# A nanobody against methionine sulfoxide reductase MsrA

The surface this nanobody covers on peptide methionine sulfoxide reductase MsrA from Methanogenium combines largely hydrophobic strands, neighbouring loops and polar, charged stretches of helix. All structures and binding outcomes here come from computation, not measurement.

Target: METNAGTEEMEICQITLAGGCFREIEAGLRKIPGILATVVGYTGGGEENPDYIRVSTGETGHVEAVRIAYDPTVIPLSDILDRFFCLYDPTVKEPETGSEGSQYRSAVFCHTEEDCRTTRAFIHAEEKSGNYCGPIVTEVRTAATFWPAEDCHQQYYEKMANRYRKPLF

Starting nanobody: EVQLVESGGGLVQPGGSLRLSCAASGYTVSTISHGWYRQAPGKGREFVAAIFSAGSTIYADSVKGRFTISRDNSKNTVYLQMNSLRAEDTAVYYCAAFELRPGLKSYWGQGTQVTVSS

Here is the predicted structure of the unmutated complex.
Amino acid sequence: METNAGTEEMEICQITLAGGCFREIEAGLRKIPGILATVVGYTGGGEENPDYIRVSTGETGHVEAVRIAYDPTVIPLSDILDRFFCLYDPTVKEPETGSEGSQYRSAVFCHTEEDCRTTRAFIHAEEKSGNYCGPIVTEVRTAATFWPAEDCHQQYYEKMANRYRKPLF
Amino acid sequence: EVQLVESGGGLVQPGGSLRLSCAASGYTVSTISHGWYRQAPGKGREFVAAIFSAGSTIYADSVKGRFTISRDNSKNTVYLQMNSLRAEDTAVYYCAAFELRPGLKSYWGQGTQVTVSS
């Protein structure tokens, strides 16, 4: 006799997305059902313990990014990517900044090989769809060390809305 | 050590109310996101509600308007207020916490049973 009463392990997935200002990208993704947690930060470069000022020089190699935990039974990665690509213009190549490149460069950082395959297939389909005026320049990269940004950047727009909300009395 | 302990489940009649509690230890509840999931017999775990560290909330369509997730930072506790309960709300309810620093970690309680029946 075999029982299956509630022993299946829940799979929570992650993906890291860079598409310009991480405050804006976080705000555009946080309220989607299936997104369980977000953190903004710096990744993709070699410099350890970066901060906003250092990353803004273009000397660290880091980009501003949002790391996301999501429930794939509620929202698949392709739907997350669809929303993500609506939050910025993925055909715009950032001007060179410093020796390592702009903090605003776009990329998808894959945490699994399946993430990379899904992302590359998504980009390919989007380029064929005719929805964009040029090629998508967003890089598809393997996840690297992620450095959480300063607390003032986390959930920035939610904190600002709460801070300026008028008292009810 | 991070721990989540649910309480407040029980037997309730249809249309009734319960408040579930999730007492957290090893961290401060206002610093990370929390969620409630439920699992009915023979089904997979189902998302119910989430509260982010800044206080915003999301709900599954099946519970919107009936359930409210909240937290009390002074008691280090996350709550799920369940009103207008229905038979289909019968499940084991799990509290979860989701951390992304330095990498993805999820923390789960042992669950508390909610049974809605006359």

Numbering is sequential along each chain, with no antibody scheme. Every replacement is in the nanobody, and each mutant is built from and compared with the working design, the best so far.

## p.Ser33Val/p.Leu104Thr

What is the expected effect of p.Ser33Val/p.Leu104Thr on binding?

Prediction: Much weaker binding.

In the starting design, Ser33 in CDR1 rests against target Ala37, and Leu104 in CDR3 against Ile12 and Gln14. The mutant cannot be placed reliably. Branching at 33 may crowd the strand, or the shorter threonine may cover too little of it.

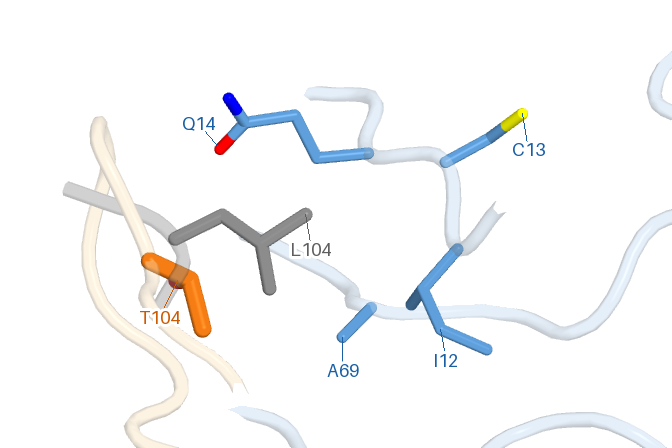
Replacement p.Leu104Thr overlaid on the earlier pose near target Ile12 and Gln14, with the old side chain gray, the new orange and target residues blue. Only one of the repeated predictions is pictured each time, with dashes for its possible hydrogen bonds; some don't hold up in repeat predictions, and the text doesn't count them.

## p.Ser53Pro/p.Ser56His

Would switching to p.Ser53Pro/p.Ser56His improve our hit?

Prediction: Yes, a large improvement.

In CDR2, Pro53 trades serine's hydrogen bond to target Gln155 for packing against it. Ser56 only grazes Glu158, whereas His56 bonds to it through its backbone and leans on Lys31. Binder Phe52 gains contact with Ala37, and Ala54 a backbone hydrogen bond to Gln155. Proline may steady the loop while histidine fills space, but their contributions cannot be separated. Both enter the working design.

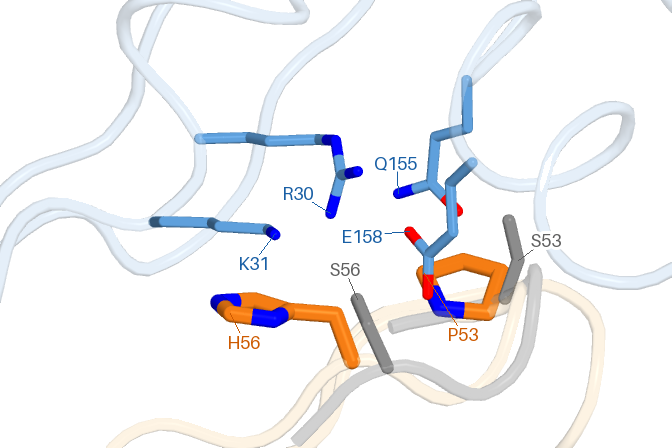
Replacements p.Ser53Pro/p.Ser56His beside target Lys31, Gln155 and Glu158.

## p.Pro53Tyr/p.Ala54Tyr

Can we order p.Pro53Tyr/p.Ala54Tyr without fear of losing binding?

Prediction: No, binding likely drops sharply.

Pro53 and Ala54 lie close against target Gln155, with the Ala54 backbone bonding to Gln155 and Asn162. No dependable complex emerges for the mutant, perhaps because this snug turn cannot house two aromatic rings.

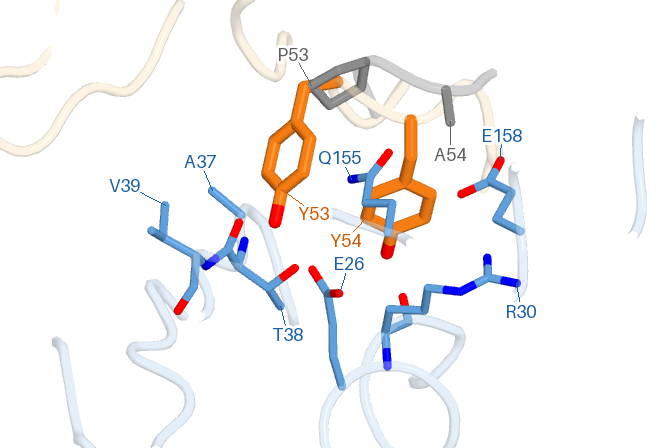
Replacements p.Pro53Tyr/p.Ala54Tyr overlaid on the earlier pose near target Gln155 and Glu158.

## p.Pro53Leu/p.Ile58Asp

What should p.Pro53Leu/p.Ile58Asp do to binding?

Prediction: Diminish it greatly.

Pro53 touches target Gln155, and Ile58 in CDR2 touches Lys31 and Pro33. Neither new residue keeps a lasting contact. The nanobody shifts, and its framework Arg45 leaves target Met10. Lost loop rigidity or the added charge could be responsible.

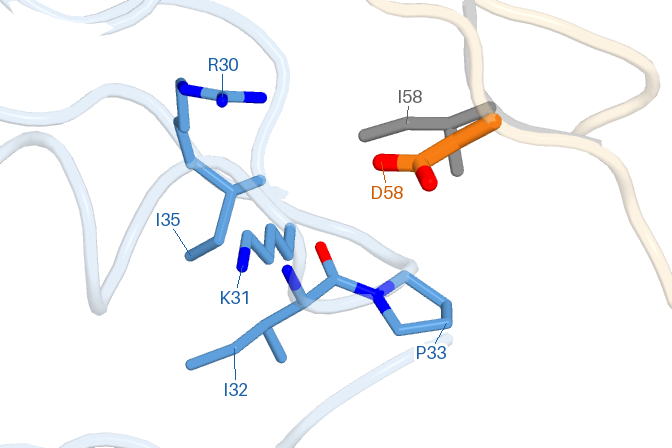
Replacement p.Ile58Asp near target Lys31 and Pro33.

## p.His56Asp

Would p.His56Asp improve on the working design?

Prediction: No, a setback.

Histidine's contact with target Lys31 gives way to a salt bridge with Arg30, but the aspartate also sits against negatively charged Glu158. Binder Ala54 loses its bond to Gln155 and contact with Glu158, and Phe47 leaves Val74. Repulsion plausibly outweighs the new ion pair.

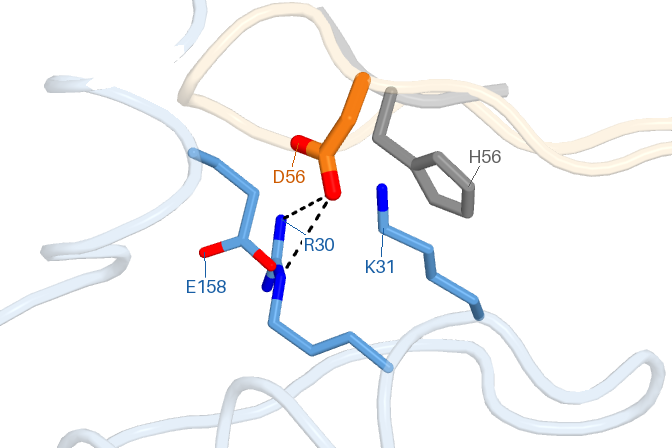
Replacement p.His56Asp near target Arg30, Lys31 and Glu158.

## p.His56Trp/p.Leu100Ala

Is p.His56Trp/p.Leu100Ala safe to order?

Prediction: No, binding likely falls steeply.

His56 spans target Lys31 and Glu158, while Leu100 in CDR3 nestles among strand residues Ala37 to Val39 and Arg67 to Ala69. The mutant's placement is uncertain. Alanine would leave that patch underfilled, though tryptophan's bulk may also matter.

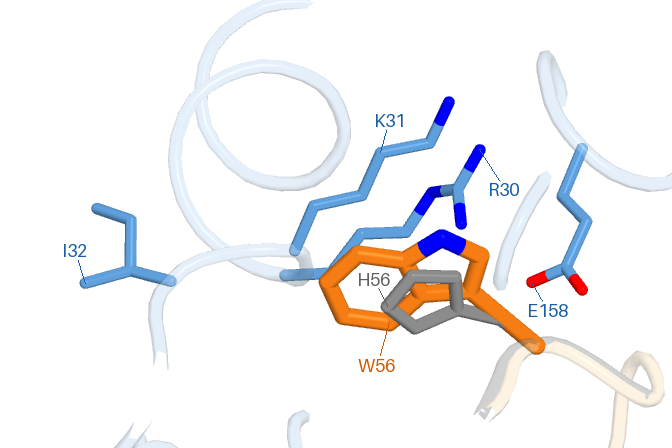
Replacement p.His56Trp overlaid on the earlier pose near target Lys31 and Glu158.

## p.Ile58Glu

What effect do we expect from p.Ile58Glu?

Prediction: Diminished binding.

Isoleucine lies against target Lys31 and Pro33; glutamate only skims these and Arg30, and binder Ala54 loses its bond to Gln155. Despite the basic neighbours, no salt bridge appears, so packing seems to be surrendered for nothing.

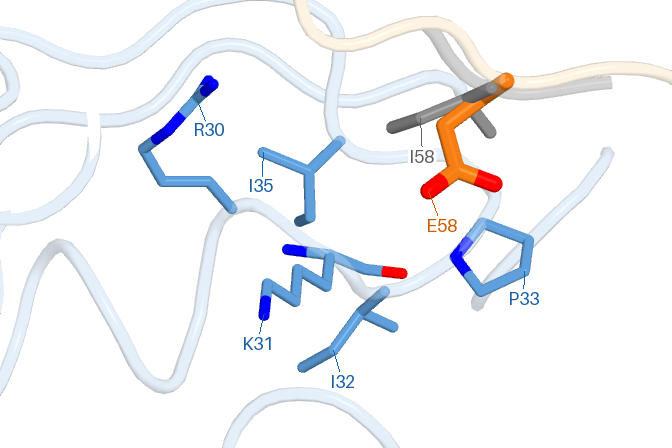
Replacement p.Ile58Glu beside target Arg30, Lys31 and Pro33.

## p.Phe52Tyr/p.Ile58Trp

Would trading the working design for p.Phe52Tyr/p.Ile58Trp help?

Prediction: No, a major setback.

Phe52 in CDR2 covers target Ile35 to Thr38. Tyr52 instead meets Lys31 and hydrogen-bonds to the backbone of Ile32 and Ile35, while Trp58 leaves Lys31 for Pro33, Gly34 and Val74. The nanobody moves, separating its Ser33 from Ala37 and its Phe47 from Leu36. The new contacts apparently cannot repay the lost strand packing.

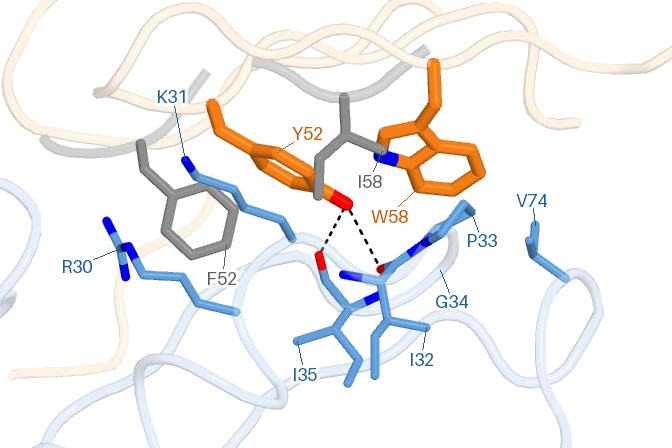
Replacements p.Phe52Tyr/p.Ile58Trp among target Lys31, Ile32, Pro33, Ile35 and Val74.

## p.Phe52Tyr/p.Phe98Ile

Can we order p.Phe52Tyr/p.Phe98Ile and keep our binding?

Prediction: No, a large drop is likely.

Phe52 and CDR3's Phe98 both touch target Leu36, and Phe98 also reaches Ile12. The mutant finds no trustworthy orientation. Tyr52 is shared with the previous mutant, casting suspicion on its hydroxyl, but it is never tested alone.

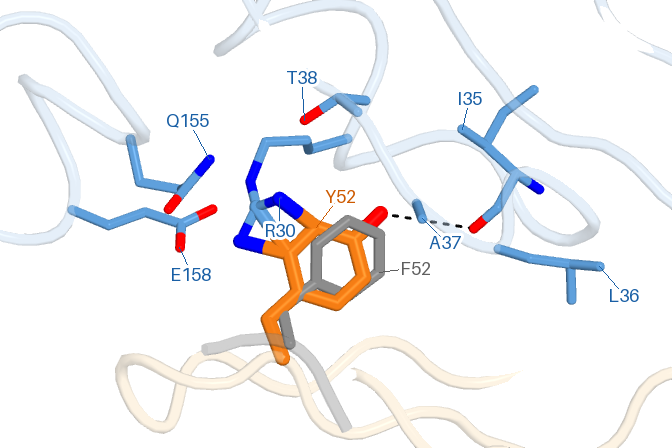
Replacement p.Phe52Tyr near target Ile35, Leu36, Ala37 and Thr38.

## p.Ile58Asn/p.Lys105Thr

How is p.Ile58Asn/p.Lys105Thr expected to affect binding?

Prediction: It should enhance binding.

Asn58 exchanges isoleucine's packing on target Lys31 and Pro33 for a hydrogen bond to the Arg30 backbone. A neutral amide can donate to a carbonyl, which aspartate and glutamate ordinarily cannot. Position 105 in CDR3 has no persistent contact either way, although an indirect contribution remains possible. Both replacements are carried forward.

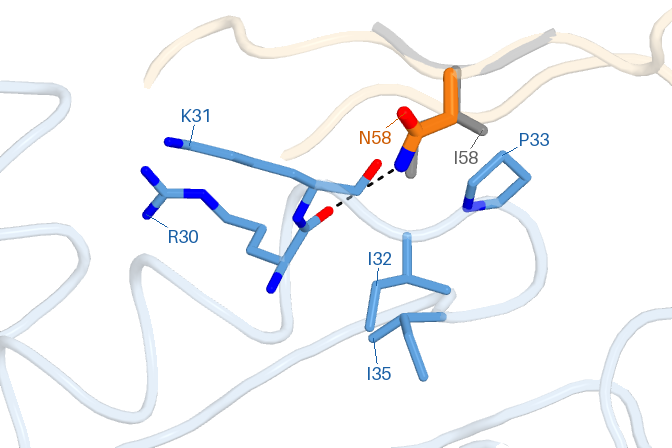
Replacement p.Ile58Asn beside target Arg30, Lys31 and Pro33.

## p.Ala54Gly/p.Thr105Asn

Would adopting p.Ala54Gly/p.Thr105Asn improve our hit?

Prediction: No, a step back.

Ala54 fits against target Gln155 and Glu158 and bonds to Gln155 and Asn162; glycine merely brushes Glu158. Binder His56 gains a bond to the Lys31 backbone, but Pro53, His56 and Phe47 each lose packing. Position 105 still lacks a stable contact, so a looser CDR2 turn is the likelier cause.

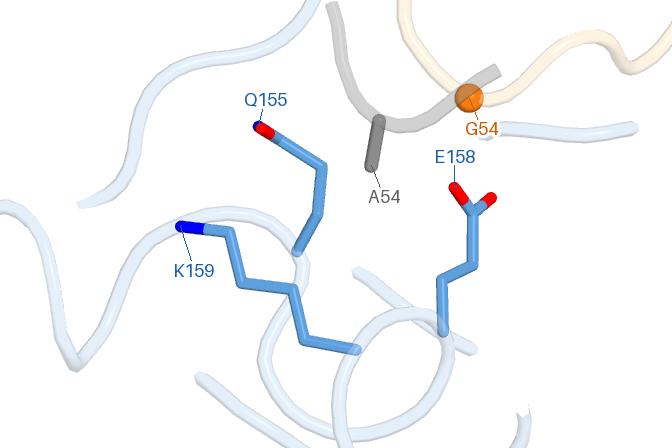
Replacement p.Ala54Gly near target Gln155 and Glu158.

## p.Ser106Val

Can we order p.Ser106Val without worrying about binding?

Prediction: Yes, binding should improve.

Ser106 in CDR3 hardly reaches target Glu2 and Ile12. Valine settles against Ile12, a hydrophobic match that probably explains the gain, although binder Phe98 loses that contact. Binder Phe52 now reaches Gln155, and His56 bonds to the Arg30 backbone. Val106 joins the working design.

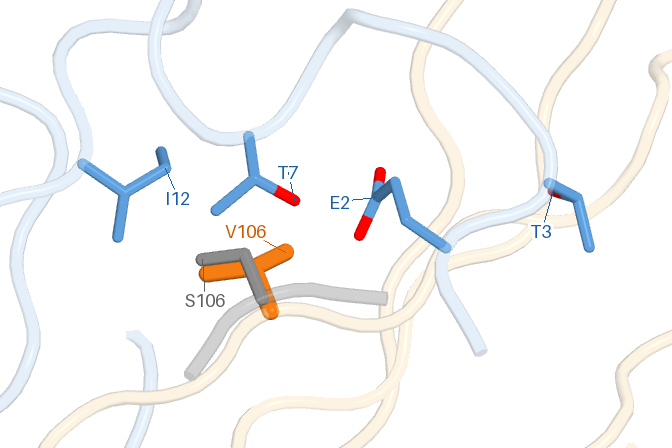
Replacement p.Ser106Val near target Glu2 and Ile12.

## p.Phe98Arg

What is the expected effect of p.Phe98Arg?

Prediction: Greatly diminished binding.

Phe98 rests on target Leu36, and with arginine no convincing arrangement is found. A flexible, charged side chain presumably suits this greasy spot poorly.

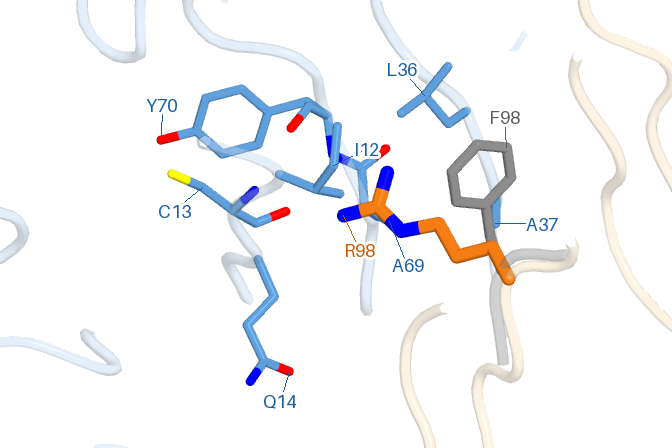
Replacement p.Phe98Arg overlaid on the earlier pose near target Ile12 and Leu36.

## p.Gly55Leu

Would switching to p.Gly55Leu be an improvement?

Prediction: No, a lateral change.

Glycine and leucine at this CDR2 position both just graze target Glu158, suggesting that the added side chain finds little to hold. Binder Phe98 regains Ile12 without evident benefit. The working design keeps glycine.

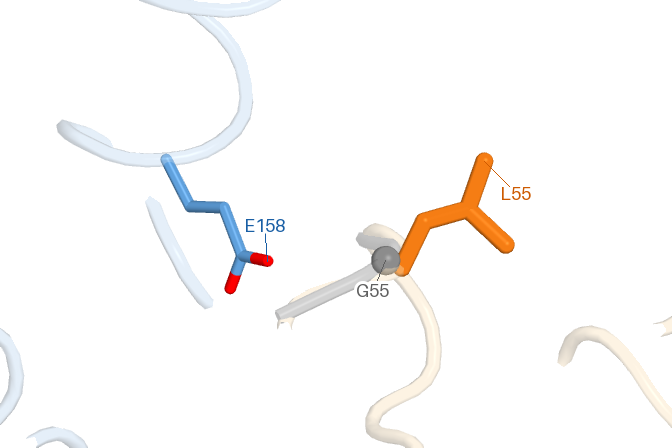
Replacement p.Gly55Leu near target Glu158.

## p.Ser33Glu

Can we order p.Ser33Glu without risking binding?

Prediction: No, binding likely drops.

Ser33 touches target Ala37 and, in the working design, hydrogen-bonds to the Leu36 backbone. Glutamate loses that bond, touches both residues and forms a salt bridge with Arg30. Binder His56 and Asn58 gain contacts, but Phe52 comes away from Ile35, Ala37 and Thr38. The longer side chain seems to dislodge a more valuable neighbour.

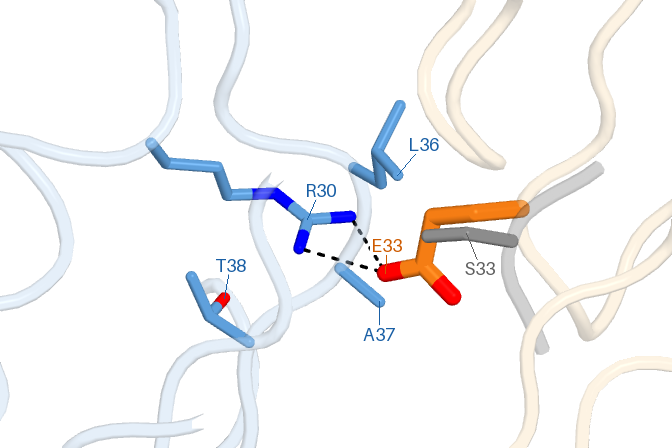
Replacement p.Ser33Glu among target Arg30, Leu36 and Ala37.

## p.Ser33Leu/p.Leu104Arg

What should we expect from p.Ser33Leu/p.Leu104Arg?

Prediction: Far weaker binding.

Ser33 tucks against target Leu36 and Ala37, and Leu104 lies along Ile12 to Gln14. The mutant cannot be positioned with confidence. Leucine lacks serine's hydroxyl and needs more room, while arginine brings charge near target Arg67; either could hurt.

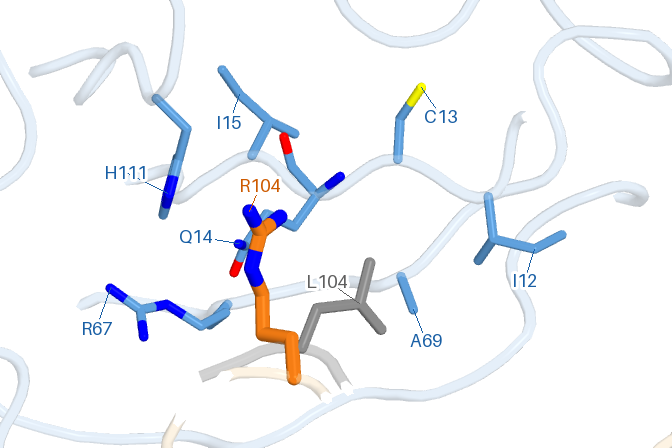
Replacement p.Leu104Arg overlaid on the earlier pose near target Ile12, Gln14 and Arg67.

## The resulting design

The best design carries p.Ser53Pro/p.Ser56His/p.Ile58Asn/p.Lys105Thr/p.Ser106Val. Its interface is modelled with confidence, and it is predicted to bind far better than the start.

Final nanobody: EVQLVESGGGLVQPGGSLRLSCAASGYTVSTISHGWYRQAPGKGREFVAAIFPAGHTNYADSVKGRFTISRDNSKNTVYLQMNSLRAEDTAVYYCAAFELRPGLTVYWGQGTQVTVSS

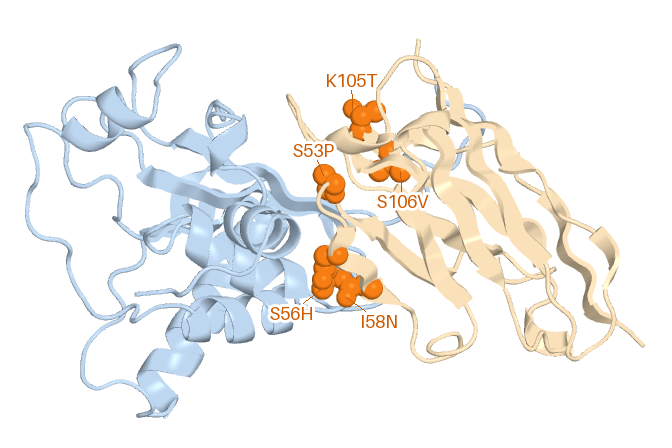
The final complex, with MsrA pale blue, the nanobody pale orange and side chains differing from the start as orange spheres.

## What this target wants

The predictions favor hydrophobic cover for the target's strands and adjoining loops: binder Phe52 over Ile35 to Thr38, Phe98 and Phe47 on Leu36, Leu100 between the Ala37 and Arg67 strands, and Leu104 and Val106 at Ile12. Framework Tyr37, Arg45 and Trp108 surround target Met10, though none is varied here.

Elsewhere they favor modest side chains and hydrogen bonds involving backbone: binder Ser33 at Leu36, Pro53 and Ala54 at Gln155, and His56 and Asn58 beside Arg30. Position 55 tolerates leucine without gain.

They disfavor acids at binder positions 33, 56 and 58, even where a salt bridge forms, and arginine at 98. With less certainty, because these replacements come in pairs, they also disfavor bulk at 53 and 54, glycine at 54, tyrosine at 52, tryptophan at 56 or 58, and giving up leucine at 100 or 104.